Side-chain replacements in a minibinder against a UspA domain-containing protein

The target was a UspA domain-containing protein from Microbacteriaceae.

Target sequence: MEPGSIVVGHDGSAGADAALDVALDLAHGLGVPIAVVRTWSIFDAPNPAGFKFGYASSFPELATAVQKALIEDTATAAARHPDLRPQFREVRDVAEEALPRLATGARMLVMGSRGMGAVRSALLGSVSTSCVHRATCPVLIVPIHRA

Starting binder sequence: SKKARRVRAFEEIYEKLKKRVEKNPDPFSKFIFEILKEMGKLMEGGKPLTRKTLKKILKKLNPDAPEKDINDFLDGLLKDPELSKVIQ

Predicted complex (target, then binder):
Amino acid sequence: MEPGSIVVGHDGSAGADAALDVALDLAHGLGVPIAVVRTWSIFDAPNPAGFKFGYASSFPELATAVQKALIEDTATAAARHPDLRPQFREVRDVAEEALPRLATGARMLVMGSRGMGAVRSALLGSVSTSCVHRATCPVLIVPIHRA
Amino acid sequence: SKKARRVRAFEEIYEKLKKRVEKNPDPFSKFIFEILKEMGKLMEGGKPLTRKTLKKILKKLNPDAPEKDINDFLDGLLKDPELSKVIQ
Repeated sequence: MEPGSIVVGHDGSAGADAALDVALDLAHGLGVPIAVVRTWSIFDAPNPAGFKFGYASSFPELATAVQKALIEDTATAAARHPDLRPQFREVRDVAEEALPRLATGARMLVMGSRGMGAVRSALLGSVSTSCVHRATCPVLIVPIHRA
Repeated sequence: SKKARRVRAFEEIYEKLKKRVEKNPDPFSKFIFEILKEMGKLMEGGKPLTRKTLKKILKKLNPDAPEKDINDFLDGLLKDPELSKVIQ
């Protein structure tokens, strides 16, 4: 990750899309690089190319599938800022640990208030709470409301 | 308690995969869900989730798979960040 970059977490949720839009606008306006990060586990990885029941796919193939999904999920938003060339990173780790770590030296860390598995009664999910407590750079929480 | 956290973590993963298979039943999701079902049986029976017990599950589900493929997948599975919340 390039120092002074904006780092944005994107788990594929609507909250992640909102956070990405803000992060792209800020990277453009500040003239700094942007990195789009997706953490994953085998339990949320997309179906890897060529998987067959009874034949286990390797974890590098899962990482490739996650990277591809991240680029595809964010392509429309990225296209609105053709001057930016976001770096895309997949990391097999829990977001609560990986995002603060990857944001070391970043201009800021951007994320949604809640992710895919948000508890409806909480204003912040476990990831955003952890990042506020652990990150060593500014943290920007982009709220999302659910009727 | 830490034991309750492991059970809750398993239930969250189980429900996530159940919904995924119901919505979009691809072969990979089905395979992972079968692993979770077998893990659930061990947990209900009070048996530990270890490399040895997980390897038995993988061999049961893939009786003809080469030993190398089983071991490579098992190595990756044991390093998985969500599974580590469930393993004793």

All structures and effects on binding reported here were computed, and none was measured by experiment.

The first round introduced L17Y + P27K, and the predicted binding outlook was far poorer than for the starting design, which remained the reference, the best design so far. Binder L17, in helix 1, had rested against target F43, and binder P27, in helix 2, against target F51. The variant could not be placed on the target with confidence, so its contacts offered no explanation.

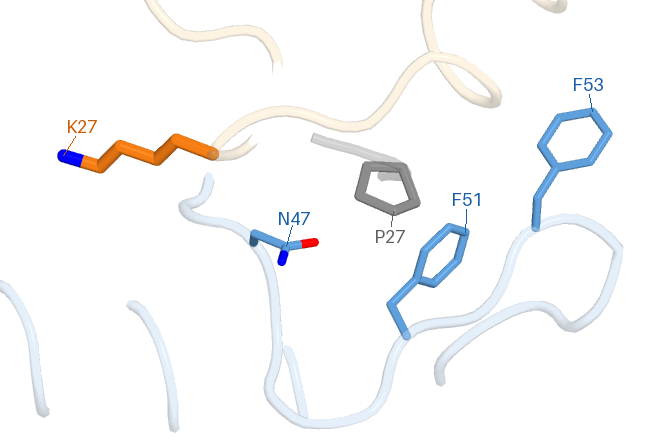
P27K laid onto the earlier pose near target N47, F51 and F53, with the old side chain gray, the new one orange and target residues blue. The close-ups each come from a single predicted structure, whose polar contacts are dashed; the text follows the consensus of the predictions, so the two can differ.

With F28L + E82L, the binder was predicted to outperform the reference, and it became the new one. In helix 2, L28 kept the phenylalanine's contacts with target N47, P48, F51 and L62, exchanged I42 for A45, and added a backbone hydrogen bond to N47. In helix 5, L82 lay against target S41 and F43, as the glutamate had. The smaller residue 28 may have fitted the target loop more closely, and a nonpolar residue 82 may have suited the aromatic ring, but their contributions were not separated.

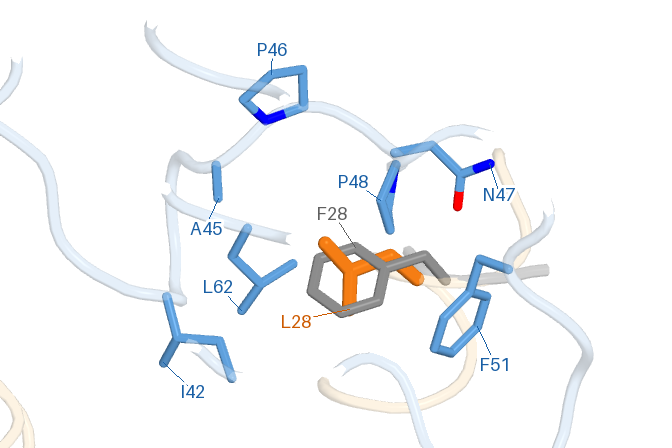
F28L among target I42, A45, N47, P48, F51 and L62.

The binder carrying N62M showed essentially no change in predicted affinity, and the reference stood. This binder loop residue had touched target G54 and Y55, whereas methionine touched G54 and A56, apparently an even exchange.

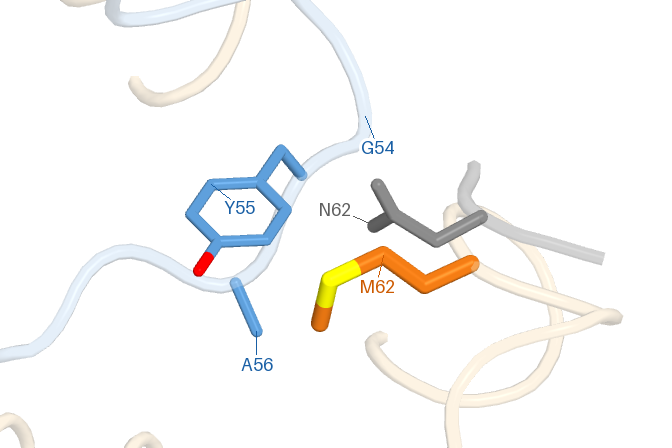
N62M beside target G54, Y55 and A56.

As a result of A65V, predicted affinity increased, and the variant became the reference. Alanine in this binder loop had contacted target Y55, while valine met F53 and G54. Binder N62, I70 and F73 also came to pack against F53, although a few contacts lapsed, including that of binder L77 with target I42. The branched side chain plausibly helped to gather a hydrophobic cluster around the F53 ring.

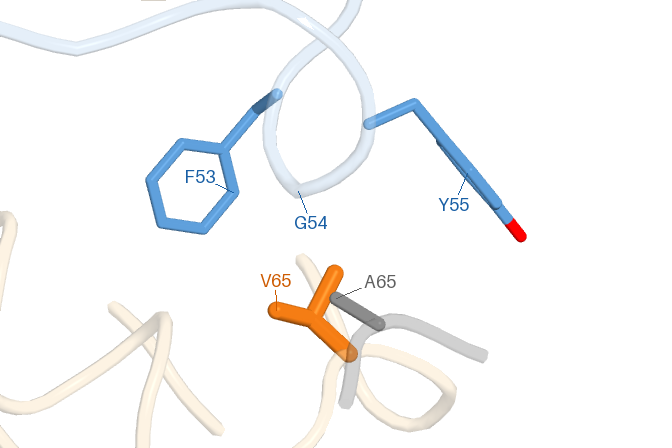
A65V beside target F53, G54 and Y55.

For L28N + L82D, the computed outlook was strongly negative, and the pair was discarded. Binder N28 retained only target F51 from the leucine's broad set of partners and lost the backbone hydrogen bond. Binder D82 stayed against target S41 and F43 and hydrogen-bonded to S41, but brought its negative charge close to target D44. Poorer packing and charge repulsion could each have contributed.

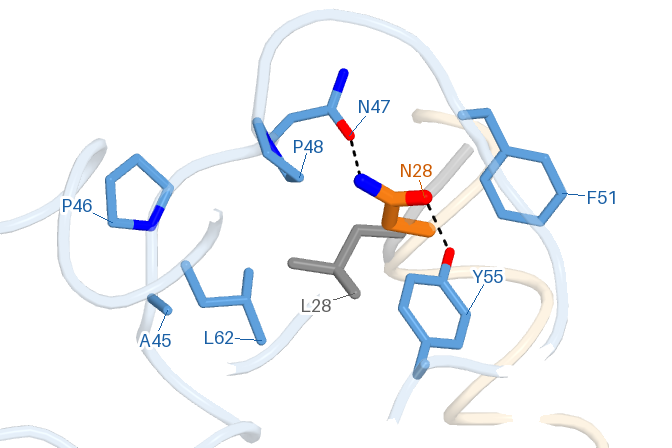
L28N near target A45, N47, P48, F51 and L62.

With G45A, the binder was predicted to perform like the reference, which was retained. Neither glycine nor alanine at this helix 2 position made steady contact with the target, so the added methyl group had little apparent opportunity to affect the interface.

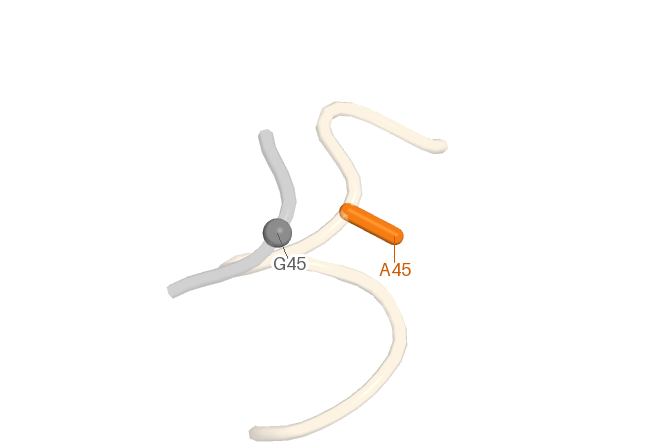
G45A in the binder, with no target residue close enough to be drawn.

Compared with the reference, P27Q + N62A brought a large loss of predicted affinity and was dropped. Binder P27 had packed against target F51 and binder N62 against target F53. Neither new residue held a steady contact, and the binder adopted a different pose, an effect this round could not assign to either replacement.

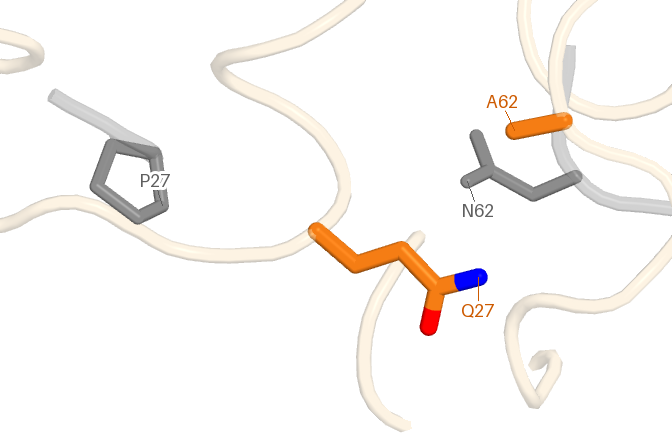
P27Q + N62A, with the old binder laid onto the new pose and no target residue near enough to be drawn.

Following I13T + L17D, predicted affinity fell sharply, and the reference was kept. Both helix 1 residues had packed against target F43. Threonine preserved that contact, but aspartate only grazed the ring. Substituting polar and charged groups for aliphatic ones probably deprived F43 of part of its hydrophobic surroundings.

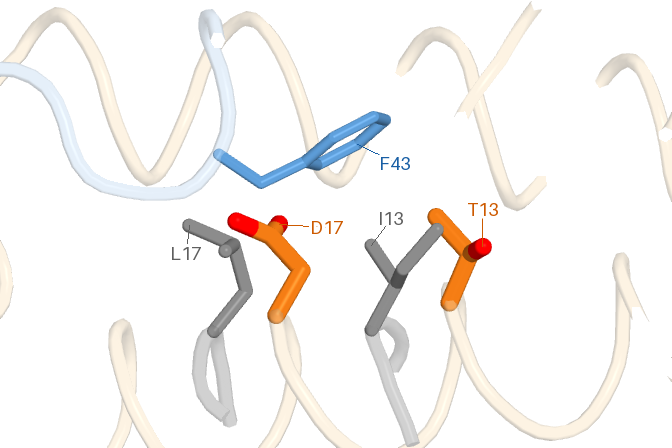
I13T + L17D beside target F43.

The predicted outlook for D26N + K85I was negative, and neither was carried forward. In the loop preceding helix 2, N26 touched target N47 as the aspartate had, while I85 in helix 5 lost the lysine's marginal contact with target V94. Elsewhere, binder L17 left target F43 and binder V65 left target G54, although binder R20 gained contacts. These shifts may have mattered, but the contacts at the replaced positions did little to explain the decline.

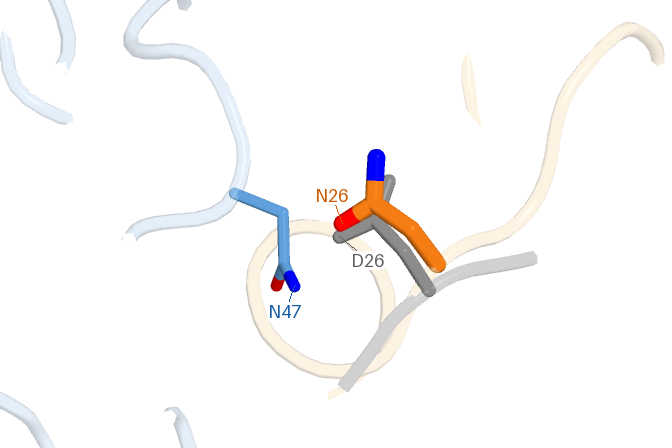
D26N beside target N47.

When G40Y was assessed, the binder matched the reference in predicted binding and did not displace it. This helix 2 position lacked steady target contact even with a large aromatic side chain. Binder L77 regained target I42, with no evident benefit.

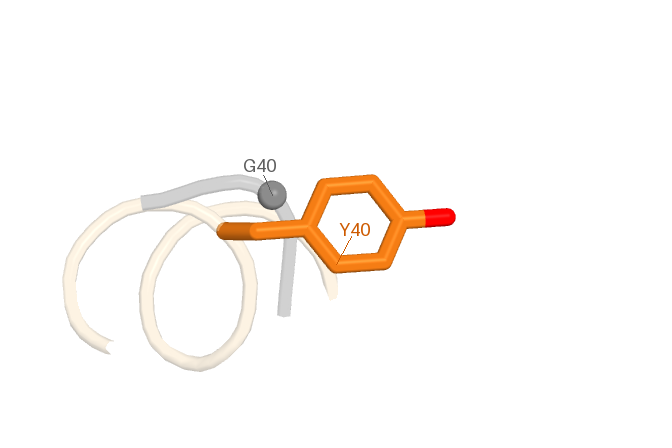
G40Y in the binder, with no target residue within drawing range.

The binder carrying L17M + N62Y showed a gain in predicted affinity and became the reference. The partners were unchanged, with binder M17 against target F43 and binder Y62 against target F53. Flexible, nonpolar methionine may have adapted well to the first ring, and tyrosine may have offered the second a broader surface than asparagine did. Neither replacement was tested alone.

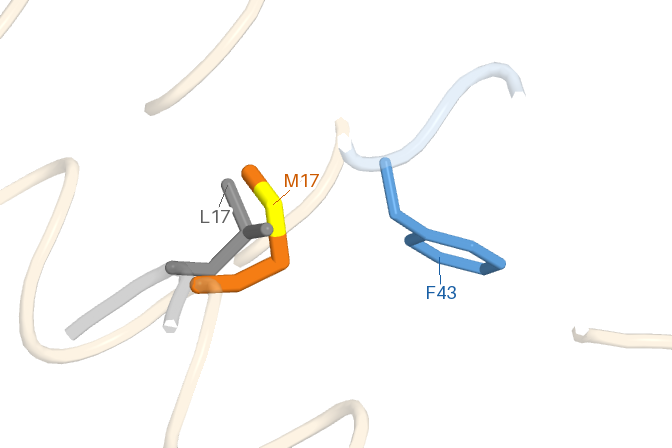
L17M beside target F43.

As a result of F31I + K85R, predicted affinity decreased, and the pair was set aside. In helix 2, I31 still touched target F51 and F53, while binder R85 only brushed target V94. Despite some new contacts elsewhere, the salt bridge from binder K16 to target D44 was lost, as was the packing of binder P27 on target F51 and of binder L28 on target A45. Isoleucine may have filled the space by the two rings less well than phenylalanine.

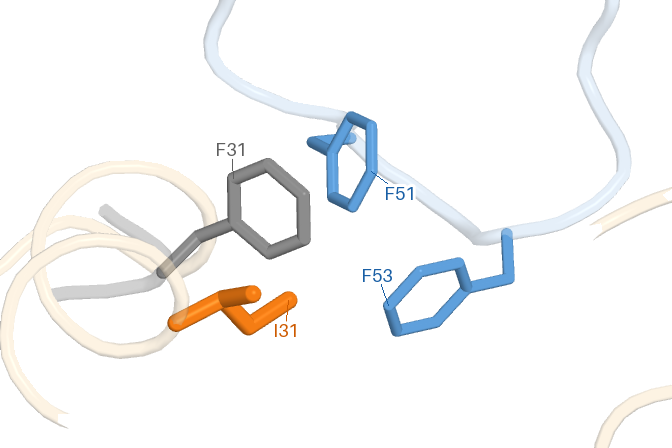
F31I beside target F51 and F53.

For K85R alone, the predicted outlook was neutral, and the reference was unchanged. The binder's arginine again just reached target V94, where lysine had no steady contact. This pointed to F31I as the likelier cause of the preceding decline. Binder P27 lost its contact with target F51 here too, without evident cost.

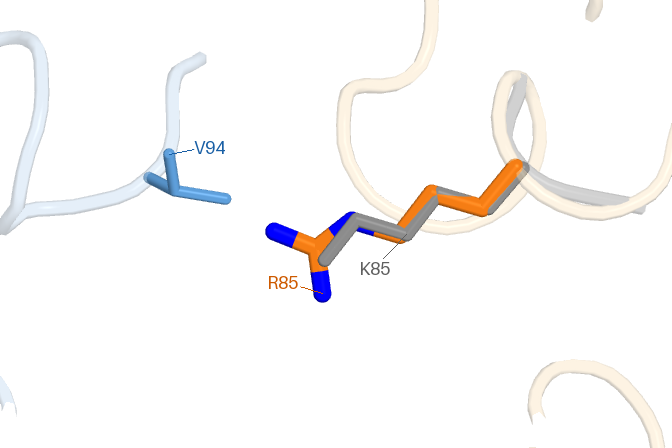
K85R near target V94.

With T50N + I70T, the binder was predicted to perform about as well as the reference, which stayed in place. Binder loop position 50 had no steady target contact before or after. In helix 4, threonine reduced the isoleucine's packing against target F53 to a faint touch, suggesting that this member of the cluster was dispensable.

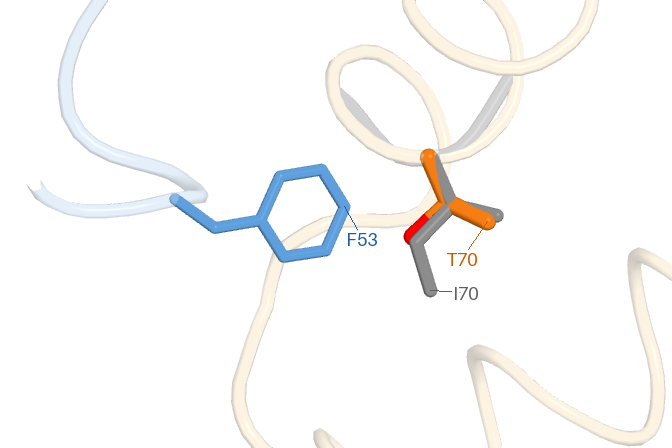
I70T near target F53.

Relative to the reference, the binder carrying D26P + P27N lost much of its predicted affinity and was not retained. Binder P26 kept the contact with target N47, but binder N27 no longer met target F51. Neighbouring L28 lost target A45 and P48 along with its backbone hydrogen bond to N47, and a new hydrogen bond from binder S29 to N47 did not compensate. Shifting the proline by one residue may have distorted the start of helix 2.

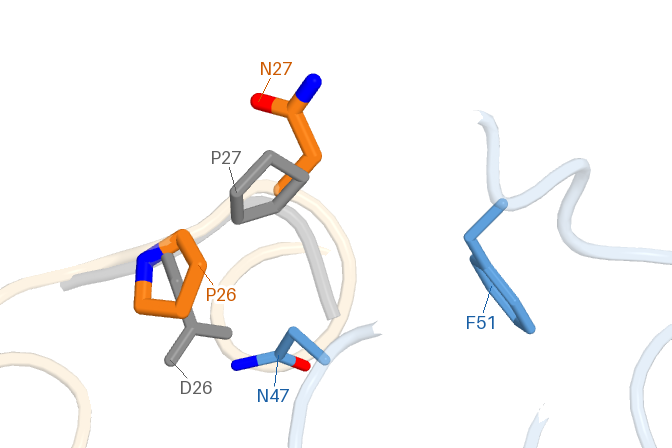
D26P + P27N near target N47 and F51.

Predicted affinity dropped steeply with F31L + L58Y, leaving the reference as it was. Binder L31 kept target F51 but lost F53, and Y58 in helix 3 skimmed target G54 where leucine had skimmed F53. Binder I70 also left F53, and binder L28 lost its hydrogen bond to target N47. Together with the isoleucine result, this suggested a preference for an aromatic ring at position 31, although the bulky Y58 may have shared responsibility.

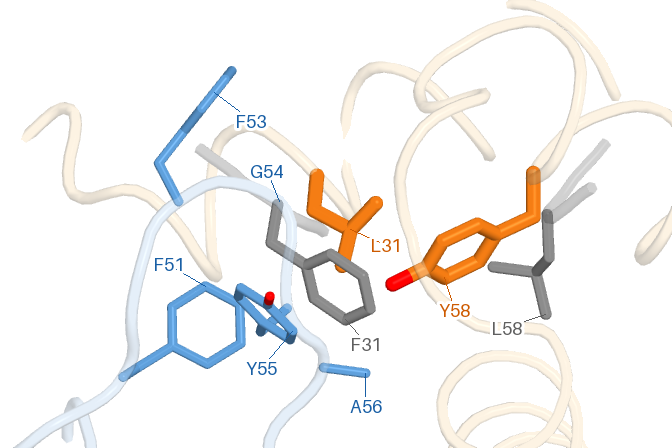
F31L + L58Y near target F51, F53, G54 and Y55.

The computed outlook for L77Y + D80Q was negative, and the variant was dropped. In helix 4, Y77 added target I42 and F43 to the leucine's contact with F59. In the following loop, Q80 kept the contact and hydrogen bond with target I42, but lost the aspartate's salt bridge to R92 and its packing against S41 and F43. Binder P81 and L82 also withdrew from S41. Removing the charge plausibly loosened this segment, though crowding by the tyrosine could not be excluded.

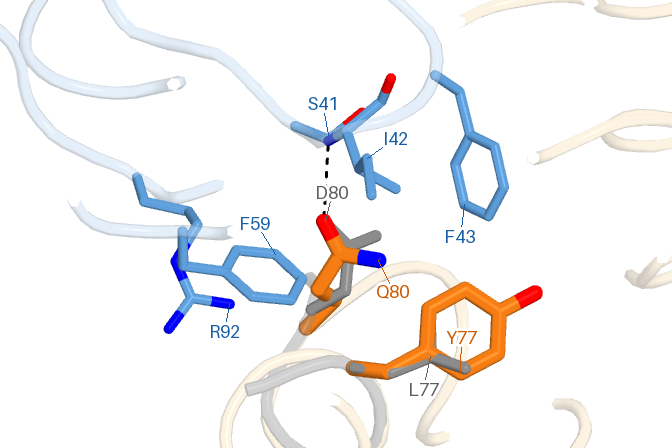
L77Y + D80Q among target S41, I42, F43, F59 and R92.

When P27Q + L77I was assessed, the binder was predicted to fall far short of the reference, which was kept. Binder P27 had lain against target F51 and binder L77 against target F59, but no reliable pose emerged from which to read new contacts. The variant shared P27Q with the earlier one that had changed pose, which cast suspicion on that replacement.

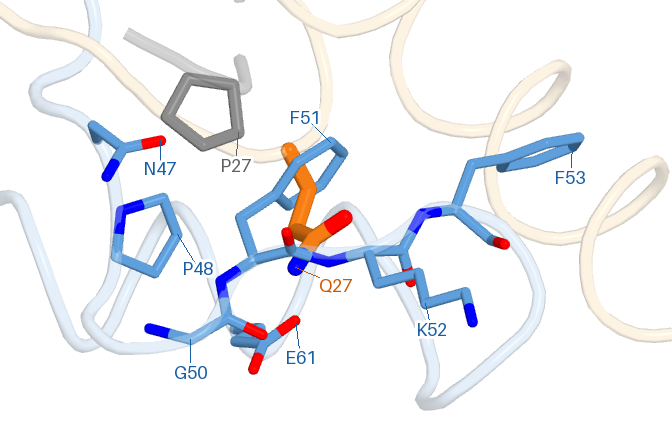
P27Q laid onto the earlier pose near target N47, P48, F51 and F53.

The binder carrying P27M alone showed a large loss of predicted affinity, and the reference held. Methionine made no steady target contact, and the pose changed. Every variant lacking this proline had fared far worse, and here its replacement was sufficient. Since its contact with target F51 had lapsed harmlessly under K85R, the proline probably mattered more for restraining the backbone at the start of helix 2 than for that contact itself.

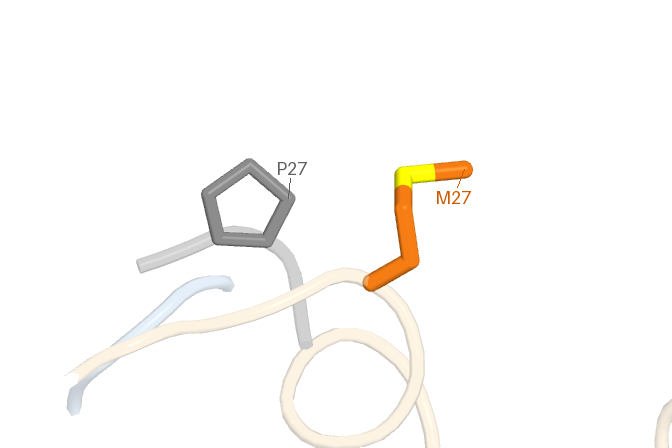
P27M, with the old binder laid onto the new pose and no target residue close enough to be drawn.

The best design overall carried L17M + F28L + N62Y + A65V + E82L. Its predicted binding was far better than that of the starting design, and its interface was modelled with confidence.

Final binder sequence: SKKARRVRAFEEIYEKMKKRVEKNPDPLSKFIFEILKEMGKLMEGGKPLTRKTLKKILKKLYPDVPEKDINDFLDGLLKDPLLSKVIQ

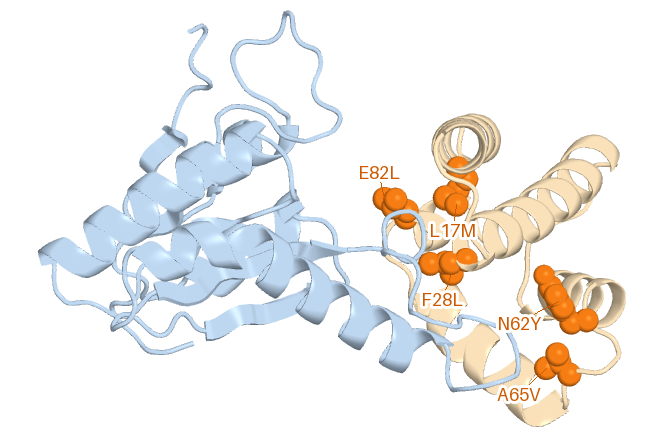
The final complex, with the target pale blue, the binder pale orange and the side chains that differ from the start as orange spheres.

The predictions favored a binder that wrapped the target's long, phenylalanine-rich loop in nonpolar side chains. Target F43 was enclosed by binder I13, M17, I32, L36, L82 and L83. Leucine at binder position 28 fitted against target A45, N47, P48 and F51, with proline preceding it. An aromatic residue appeared preferable at position 31, where it spanned target F51 and F53, while V65, Y62 and F73 further covered F53, and F73 also reached target I42 and F59. Of these choices, only proline at 27 and valine at 65 were supported by single replacements. Polar contacts complemented this packing, notably the salt bridges from binder D80 to target R92 and from binder K16 to target D44.

The predictions argued most clearly against replacing binder P27. With less certainty, because the replacements came in pairs, they also disfavored polar or acidic residues at binder positions 13, 17, 28 and 82, aliphatic residues at 31, and loss of the negative charge at 80. The replacements tried at positions 40, 45, 50 and 85, which lay outside the interface or at its edge, offered no predicted gain.